Q: A phenylalanine sits among glutamates on a helix of our target, the DH domain of human Ephexin-1. How do mutations change a minibinder designed to cover that patch?

The target sequence is KLQEAMFELVTSEASYYKSLNLLVSHFMENERIRKILHPSEAHILFSNVLDVLAVSERFLLELEHRMEENIVISDVCDIVYRYAADHFSVYITYVSNQTYQERTYKQLLQEKAAFRELIAQLELDPKCRGLPFSSFLILPFQRITRLKLLVQNILKRVEERSERECTALDAHKELEMVVKACNEG

The starting binder is GEIERYRRLFKRILRELIRIMADAYDAARAGGSDAEYDDFQRRLAETERFVEGIIERFRGDPADRPLYRTARQYLNAIRDFQRQVARFFAAR

Structure prediction before any mutation:
Amino acid sequence: KLQEAMFELVTSEASYYKSLNLLVSHFMENERIRKILHPSEAHILFSNVLDVLAVSERFLLELEHRMEENIVISDVCDIVYRYAADHFSVYITYVSNQTYQERTYKQLLQEKAAFRELIAQLELDPKCRGLPFSSFLILPFQRITRLKLLVQNILKRVEERSERECTALDAHKELEMVVKACNEG
Amino acid sequence: GEIERYRRLFKRILRELIRIMADAYDAARAGGSDAEYDDFQRRLAETERFVEGIIERFRGDPADRPLYRTARQYLNAIRDFQRQVARFFAAR
């Protein structure tokens, strides 16, 4: 059960990274999107998503490296703690901008037929698995809240008063602070 | 040598397993089909059979004990992954 909980944290981060990379490579970096949007619109619509992607990539690589050292995972909450404490402010920035992002997206759909048609076309790519563009924009907030729940699940399964318990509590506390900042921002 | 070659092989197996699991997680959340489920389980079963071959290759030789142990750990992990995929799709 503990091994499965830790595996789920790693595999779900791999899934999240793939989706976030799709948001960047398939939508943000599309040449026609770049030509249709003013720089100010693109800045608001995509926010600091490149910073979020970079943090996710590094986090995932550390998680994968831990498993490469031993497929019987010793712990992942030490990695979560470090990233939450030192690098997850990018999520606070992203989520604090999310209301403006959503408003700008709705405006672009209403006012720019070329944008509306292109987004609809891009959404048809099988890589999107039928998910609309807007669902990709909320992924970072969903991820940080889910990551907290995944750590909580690990915490339920570690031995009381163990080193793993201490590390999981520290990671959970840091994620709690990030989520709280996201909600208040 | 042979030990290092097998360790690199295990790392490649791990990367493929993580990819399969991430894809299965996504597919189930999107309302995944029975055909997709069967495909993920088939891919895991193929990897399981491959690892079982590695286990047999190193069975019984004390010098190969670390590789045998690693292969057993991978087998156990693959079986856990098979159960997790089943749970993902049952909950879809």

A: The structures and binding outcomes here are all computed predictions, with no laboratory measurement behind them. The binder's first helix lies along target T11, S15 and K18, and its third covers target E4, F7 and I71. Each trial is compared with the parent, meaning the best design so far.

Q: What happens with K11R, I18L and A77W together?

A: They are predicted to weaken binding severely, leaving no reliable bound arrangement. In the parent, binder A77 rests against target F7 and I71, while I18 only grazes the target and K11 has no consistent contact. Tryptophan may be too large for the alanine's space, but this trial cannot separate the three mutations.

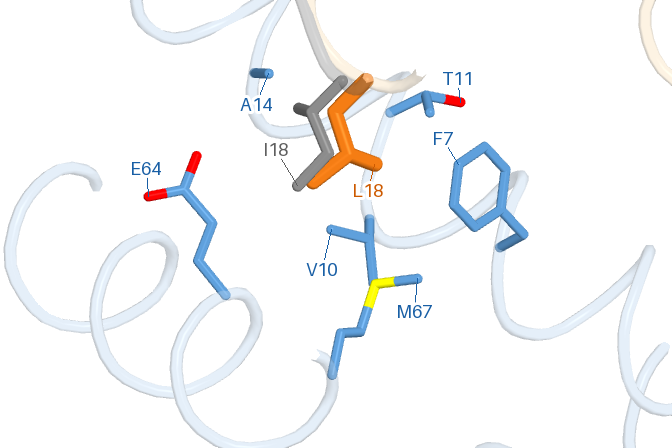
Binder I18L is shown with target F7, T11, A14, E64 and M67, with the old side chain gray, the new one orange and target residues blue. Dashes in these pictures mark polar contacts in a single prediction; the description keeps to bonds found in a majority of the models.

Q: How about M21A, Y74D and F81T?

A: Predicted binding is again far weaker, and the binder cannot be placed with confidence. Binder M21, Y74 and F81 originally meet target T11, I71 and F7, respectively. All three side chains shrink and one becomes charged, which probably strips away much of the nonpolar contact.

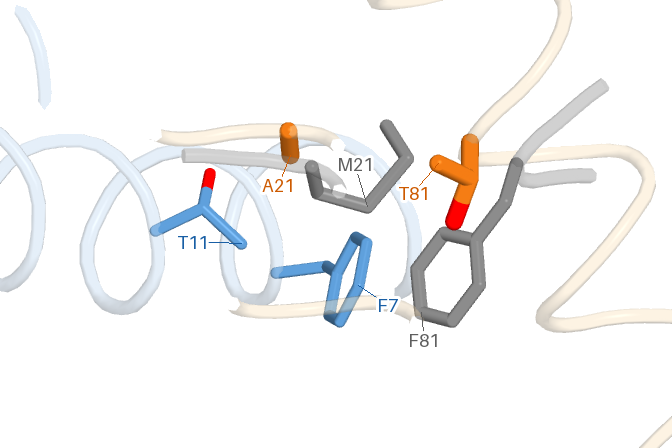
Binder M21A and F81T are shown with target F7 and T11.

Q: What does M21K do alone?

A: It is predicted to weaken binding. Lysine still lies against target T11, but it brings a charge close to target F7, where methionine's nonpolar chain likely fits better. Neighboring contacts rearrange, and binder D26 loses its salt bridge to target K18.

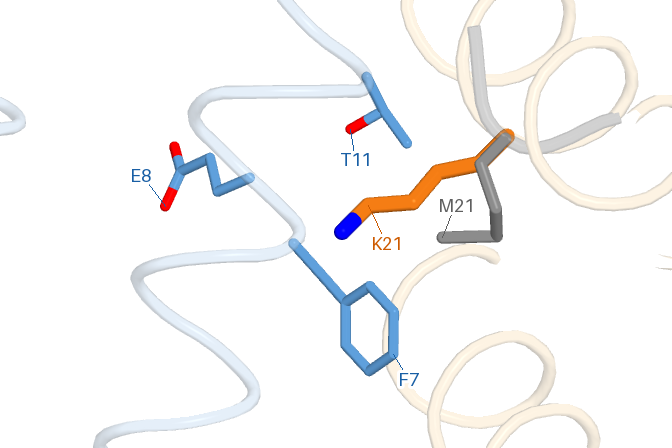
Binder M21K appears beside target F7, E8 and T11.

Q: And R29A, farther along the first helix?

A: Predicted binding is essentially unchanged, so the starting design remains the parent. Neither arginine nor alanine holds a consistent contact with the target here, which suggests there is little to lose by shortening this side chain.

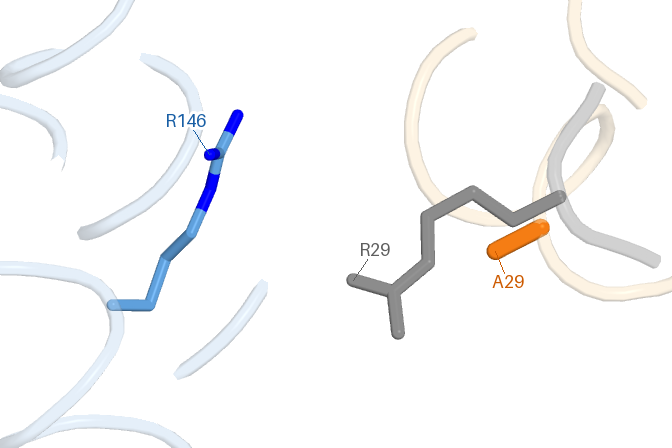
Binder R29A is drawn with target R146.

Q: What comes of Y25D?

A: This mutation is predicted to strengthen binding, and it is carried forward. The tyrosine on the first helix lies against target S12 and S15. Aspartate keeps the S15 contact and adds a salt bridge to target R146. That charge pairing plausibly outweighs losing the ring, along with a hydrogen bond from binder D26 to target S15.

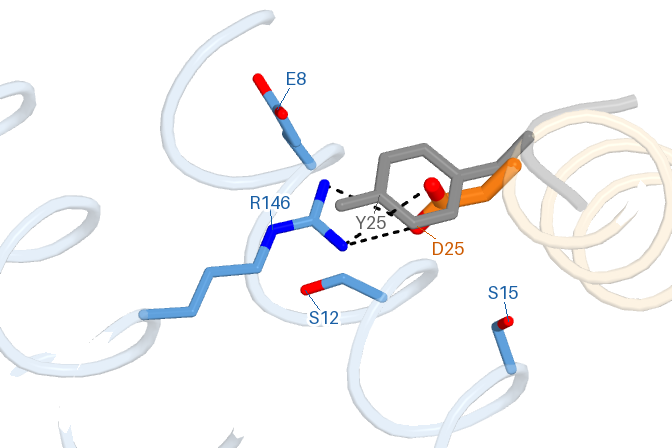
Binder Y25D is shown among target E8, S12, S15 and R146.

Q: With D25 in the parent, what does Q84F do?

A: Binding is expected to weaken. On the third helix, glutamine touches target E8, whereas phenylalanine meets target E4 and F7. Binder A77 meanwhile loses contact with F7, so the rigid ring may disturb the existing fit around that residue.

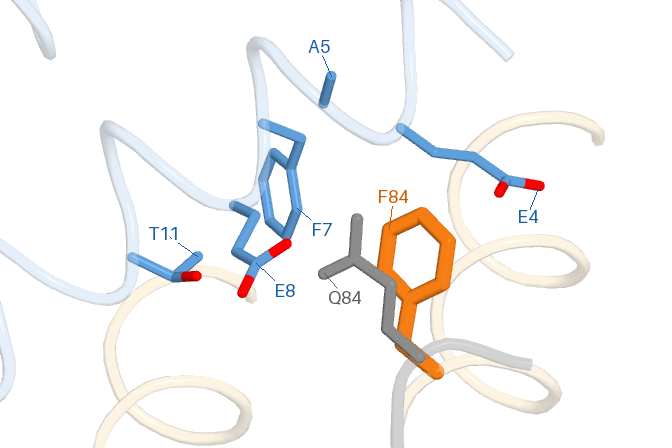
Binder Q84F appears with target E4, F7 and E8.

Q: What about combining M21L, A30W and D80M?

A: The set probably weakens binding, though the prediction is uncertain, and it is not kept. Binder L21 still meets target T11. W30 retains alanine's contact with target L131 but not R129. M80 lies against target Q3, E4 and F7, removing a like-charge pairing with E4 but also a salt bridge to target K1. No single mutation can be blamed.

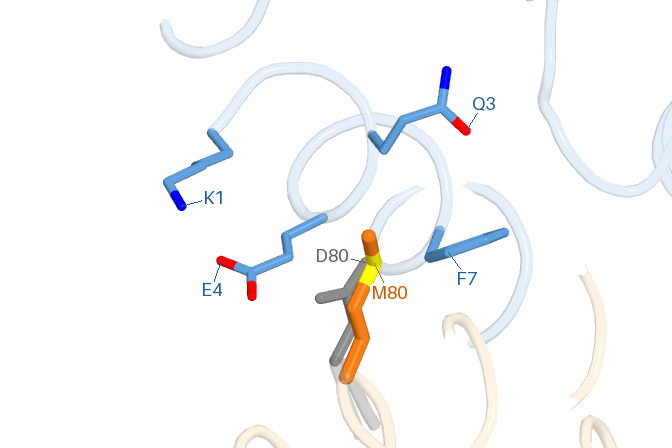
Binder D80M is drawn with target K1, Q3, E4 and F7.

Q: How does A22L fare?

A: It is predicted to weaken binding drastically. Binder A22 sits directly against target A14 and S15, and with leucine no dependable complex emerges. The two helices seem to approach so closely that there is room for little more than a methyl group.

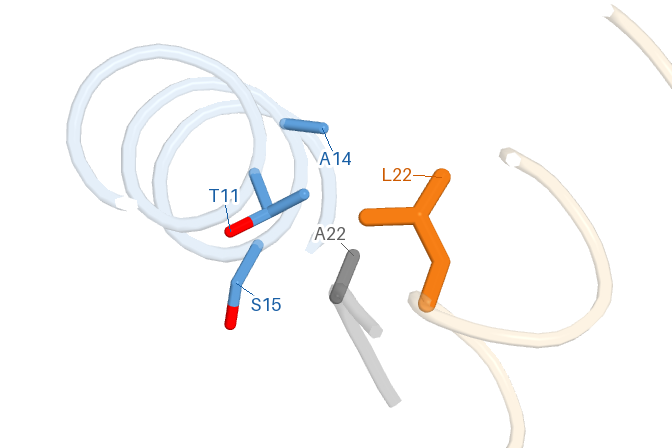
Binder A22L is shown facing target T11, A14 and S15.

Q: And D25K, D26M and F88W as a set?

A: Modelled binding weakens, and the binder shifts on the target. The salt bridges from binder D25 to target R146 and from binder D26 to target K18 and R129 disappear. Their replacements only brush the surface, and W88 finds no lasting contact. Lysine near R146 could be repelled, although the trial does not isolate that effect.

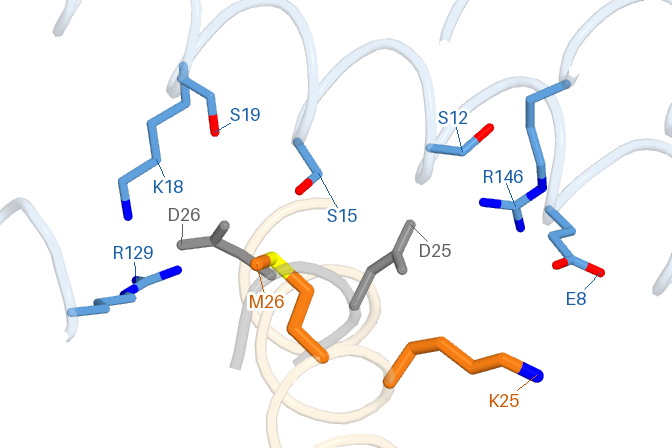
Binder D26M and D25K appear with target S15, K18, R129 and R146.

Q: What is the effect of A22S?

A: The prediction is weaker binding. Serine keeps alanine's contacts with target A14 and S15, but losses elsewhere include the salt bridge from binder R15 to target E68. A hydroxyl may be costly to bury in this tight spot. Taken with A22L, that suggests a need for something both small and nonpolar.

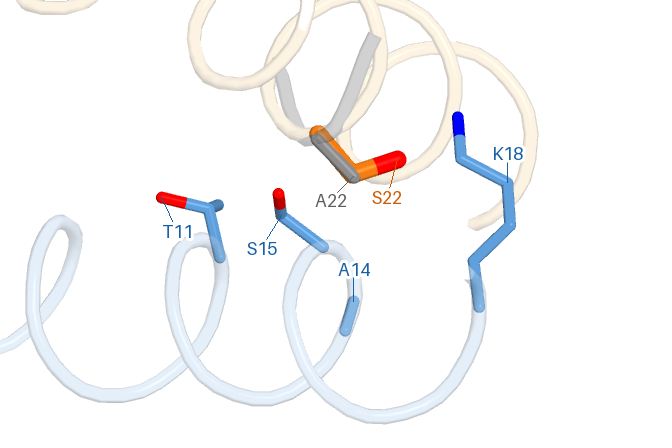
Binder A22S is drawn beside target T11, A14, S15 and K18.

Q: What happens with Q84K?

A: Lysine is predicted to weaken binding. It gives up glutamine's contact with target E8 and scarcely reaches target E4, forming no salt bridge with either. Binder M21 also loses contact with target T11. Nearby acids evidently do not guarantee that a positive charge finds a partner.

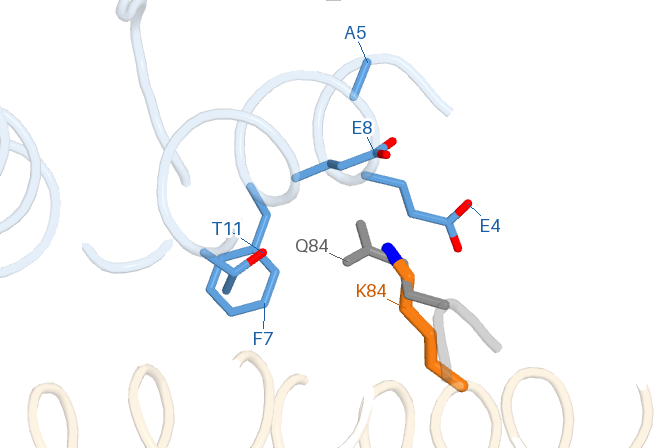
Binder Q84K is shown near target E4, F7 and E8.

Q: And L14Y?

A: Predicted binding weakens sharply. Leucine on the first helix nestles against target M67 and E68, while the tyrosine variant has no trustworthy placement. A longer, rigid ring with a polar tip probably cannot fit the same space.

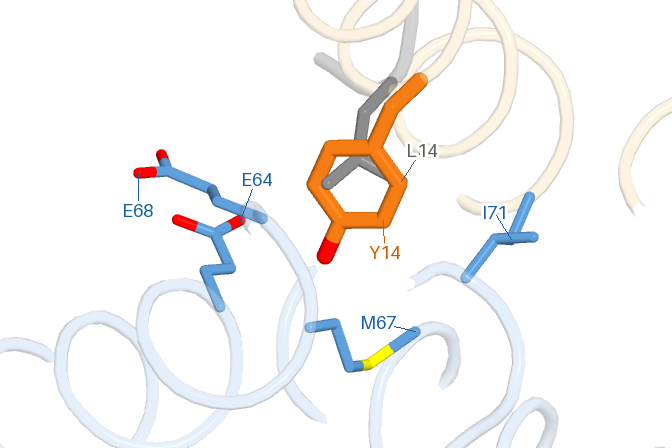
Binder L14Y appears among target E64, M67, E68 and I71.

Q: What does D26M do by itself?

A: It is predicted to strengthen binding, and it joins D25 in the parent. Aspartate's salt bridges to target K18 and R129 give way to methionine lying against target S15 and K18. Exposed salt bridges often contribute little, and methionine may do more by covering lysine's hydrocarbon stem. The earlier combination containing D26M shows how a group can hide a useful mutation.

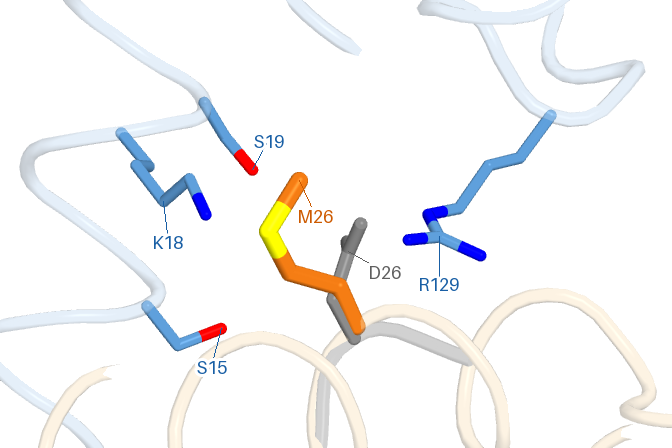
Binder D26M is drawn with target S15, K18, S19 and R129.

Q: How does Y74I compare with that parent?

A: Binding is predicted to weaken greatly. Tyrosine on the third helix leans on I71 in a target loop, which isoleucine hardly reaches. Binder L14 also trades target M67 and E68 for I71. The ring's reach may help keep this end of the binder seated.

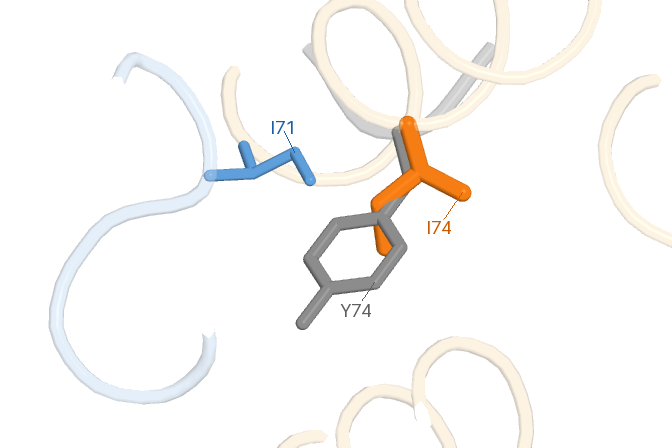
Binder Y74I is shown next to target I71.

Q: What about its neighbor, with Q73Y?

A: That weakens predicted binding. Tyrosine keeps glutamine's contact with target V72 and adds target I71, while binder R87 loses its salt bridge to target E4. The local contacts do not explain the decline.

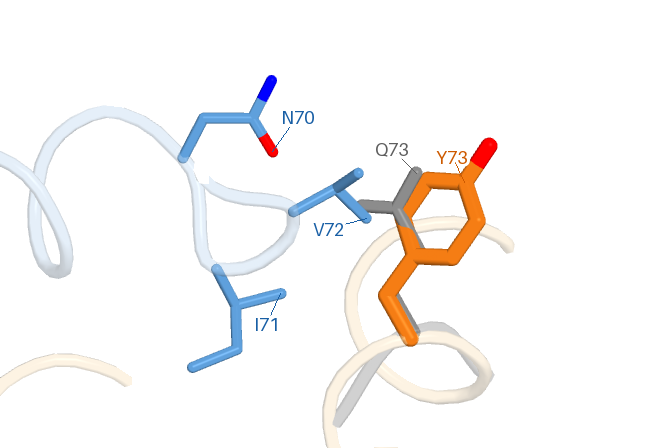
Binder Q73Y appears with target N70, I71 and V72.

Q: What follows from Y74T, A77L and D80N?

A: Together they are expected to weaken binding by a wide margin. Binder T74 still touches target I71, and L77 still meets target F7 and I71. N80 loses aspartate's contact with F7, and binder Q84 and R87 lose their polar links to target E4. A shorter residue at 74 and a bulkier one at 77 may unsettle the helix, but their shares are unknown.

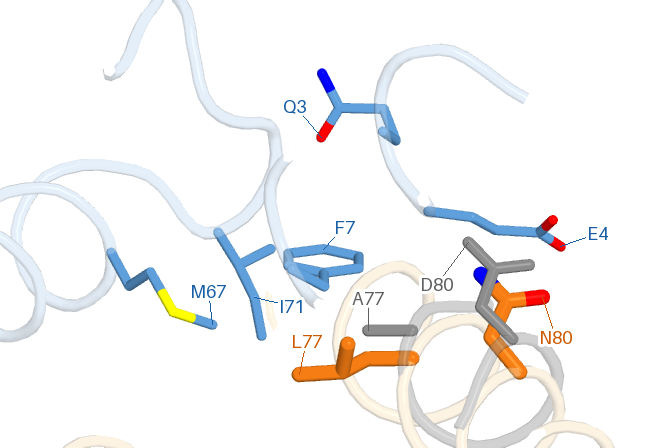
Binder D80N and A77L are drawn with target E4, F7, M67 and I71.

Q: And R15K, Q73H and R87Y?

A: They are predicted to weaken binding slightly. Binder R15 and R87 form salt bridges with target E68 and E4, respectively, and neither replacement preserves its bridge. H73 adds target I71 to the existing V72 contact. The small overall cost suggests that those bridges are not essential.

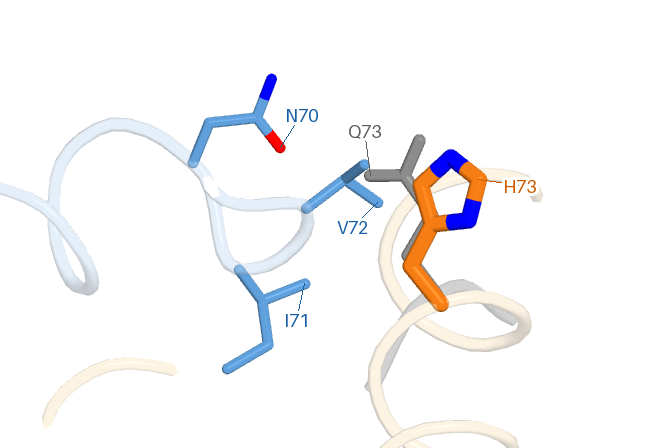
Binder Q73H is shown beside target N70, I71 and V72.

Q: What does D80N do alone?

A: Modelled binding stays about level, and the parent keeps D80. Asparagine replaces the like-charge pairing with target E4 by a hydrogen bond and still touches target F7, yet brings no clear benefit. This points toward Y74T, A77L or the combination as the source of the earlier large drop.

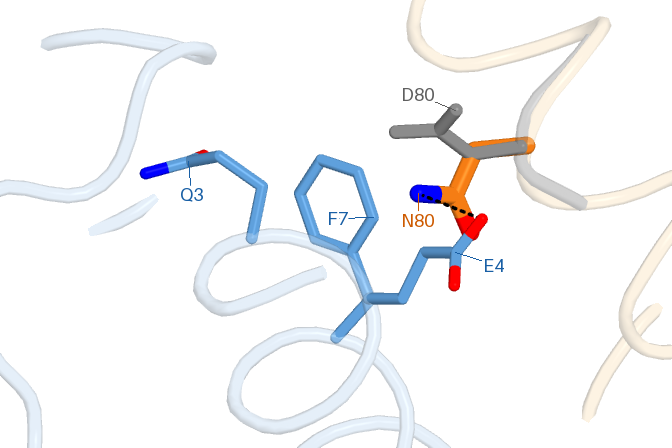
Binder D80N appears with target Q3, E4 and F7.

Q: How do R29Q, Q84L and F88W fare together?

A: They are predicted to strengthen binding, and all three are kept. Q29 removes a positive charge that, in this parent, lies near target R146. L84 gives up glutamine's hydrogen bond to the backbone of target E4 but fits against target E4, F7 and E8. Where binder F88 only grazes target E8, tryptophan rests against it and donates a hydrogen bond. Each could help, but none is isolated here.

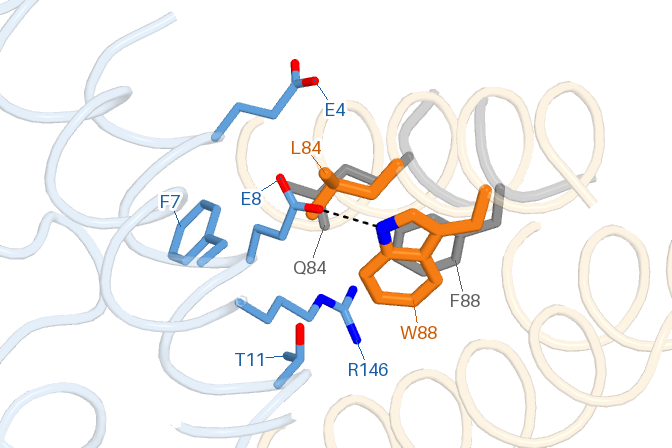
Binder Q84L and F88W are shown with target E4, F7, E8, T11 and R146.

Q: Which design is best overall?

A: The one carrying Y25D, D26M, R29Q, Q84L and F88W, which is predicted to bind far more strongly than the start, with a confidently modelled interface.

Its sequence is GEIERYRRLFKRILRELIRIMADADMAAQAGGSDAEYDDFQRRLAETERFVEGIIERFRGDPADRPLYRTARQYLNAIRDFQRLVARWFAAR

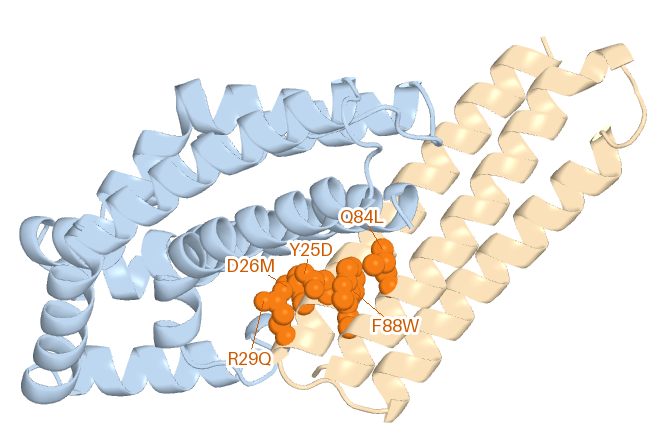
The whole final complex shows the target in pale blue and the binder in pale orange, with side chains that differ from the start as orange spheres.

Q: So what does this target want from a binder?

A: The predictions favor a closely fitted, mostly nonpolar center: binder L14 against target M67, M21 against target T11, and Y74, A77 and F81 over target I71 and F7. Position 74 does best with its aromatic ring, and position 22 with alanine against target A14 and S15. Small size also appears useful at 77, though that evidence comes only from combinations.

Around that center, they favor an acid at binder 25 for target R146 and methionine at 26 along target K18. As a group, they also favor neutral glutamine at 29, leucine at 84 beside target F7 and tryptophan at 88 bonding to target E8.

They argue against bulk or a hydroxyl at binder 22, tyrosine at 14 or 73, lysine at 21 or 84, phenylalanine at 84 and a shortened side chain at 74. An added contact does not ensure stronger predicted binding, so each mutation is best judged by the fit of the whole interface.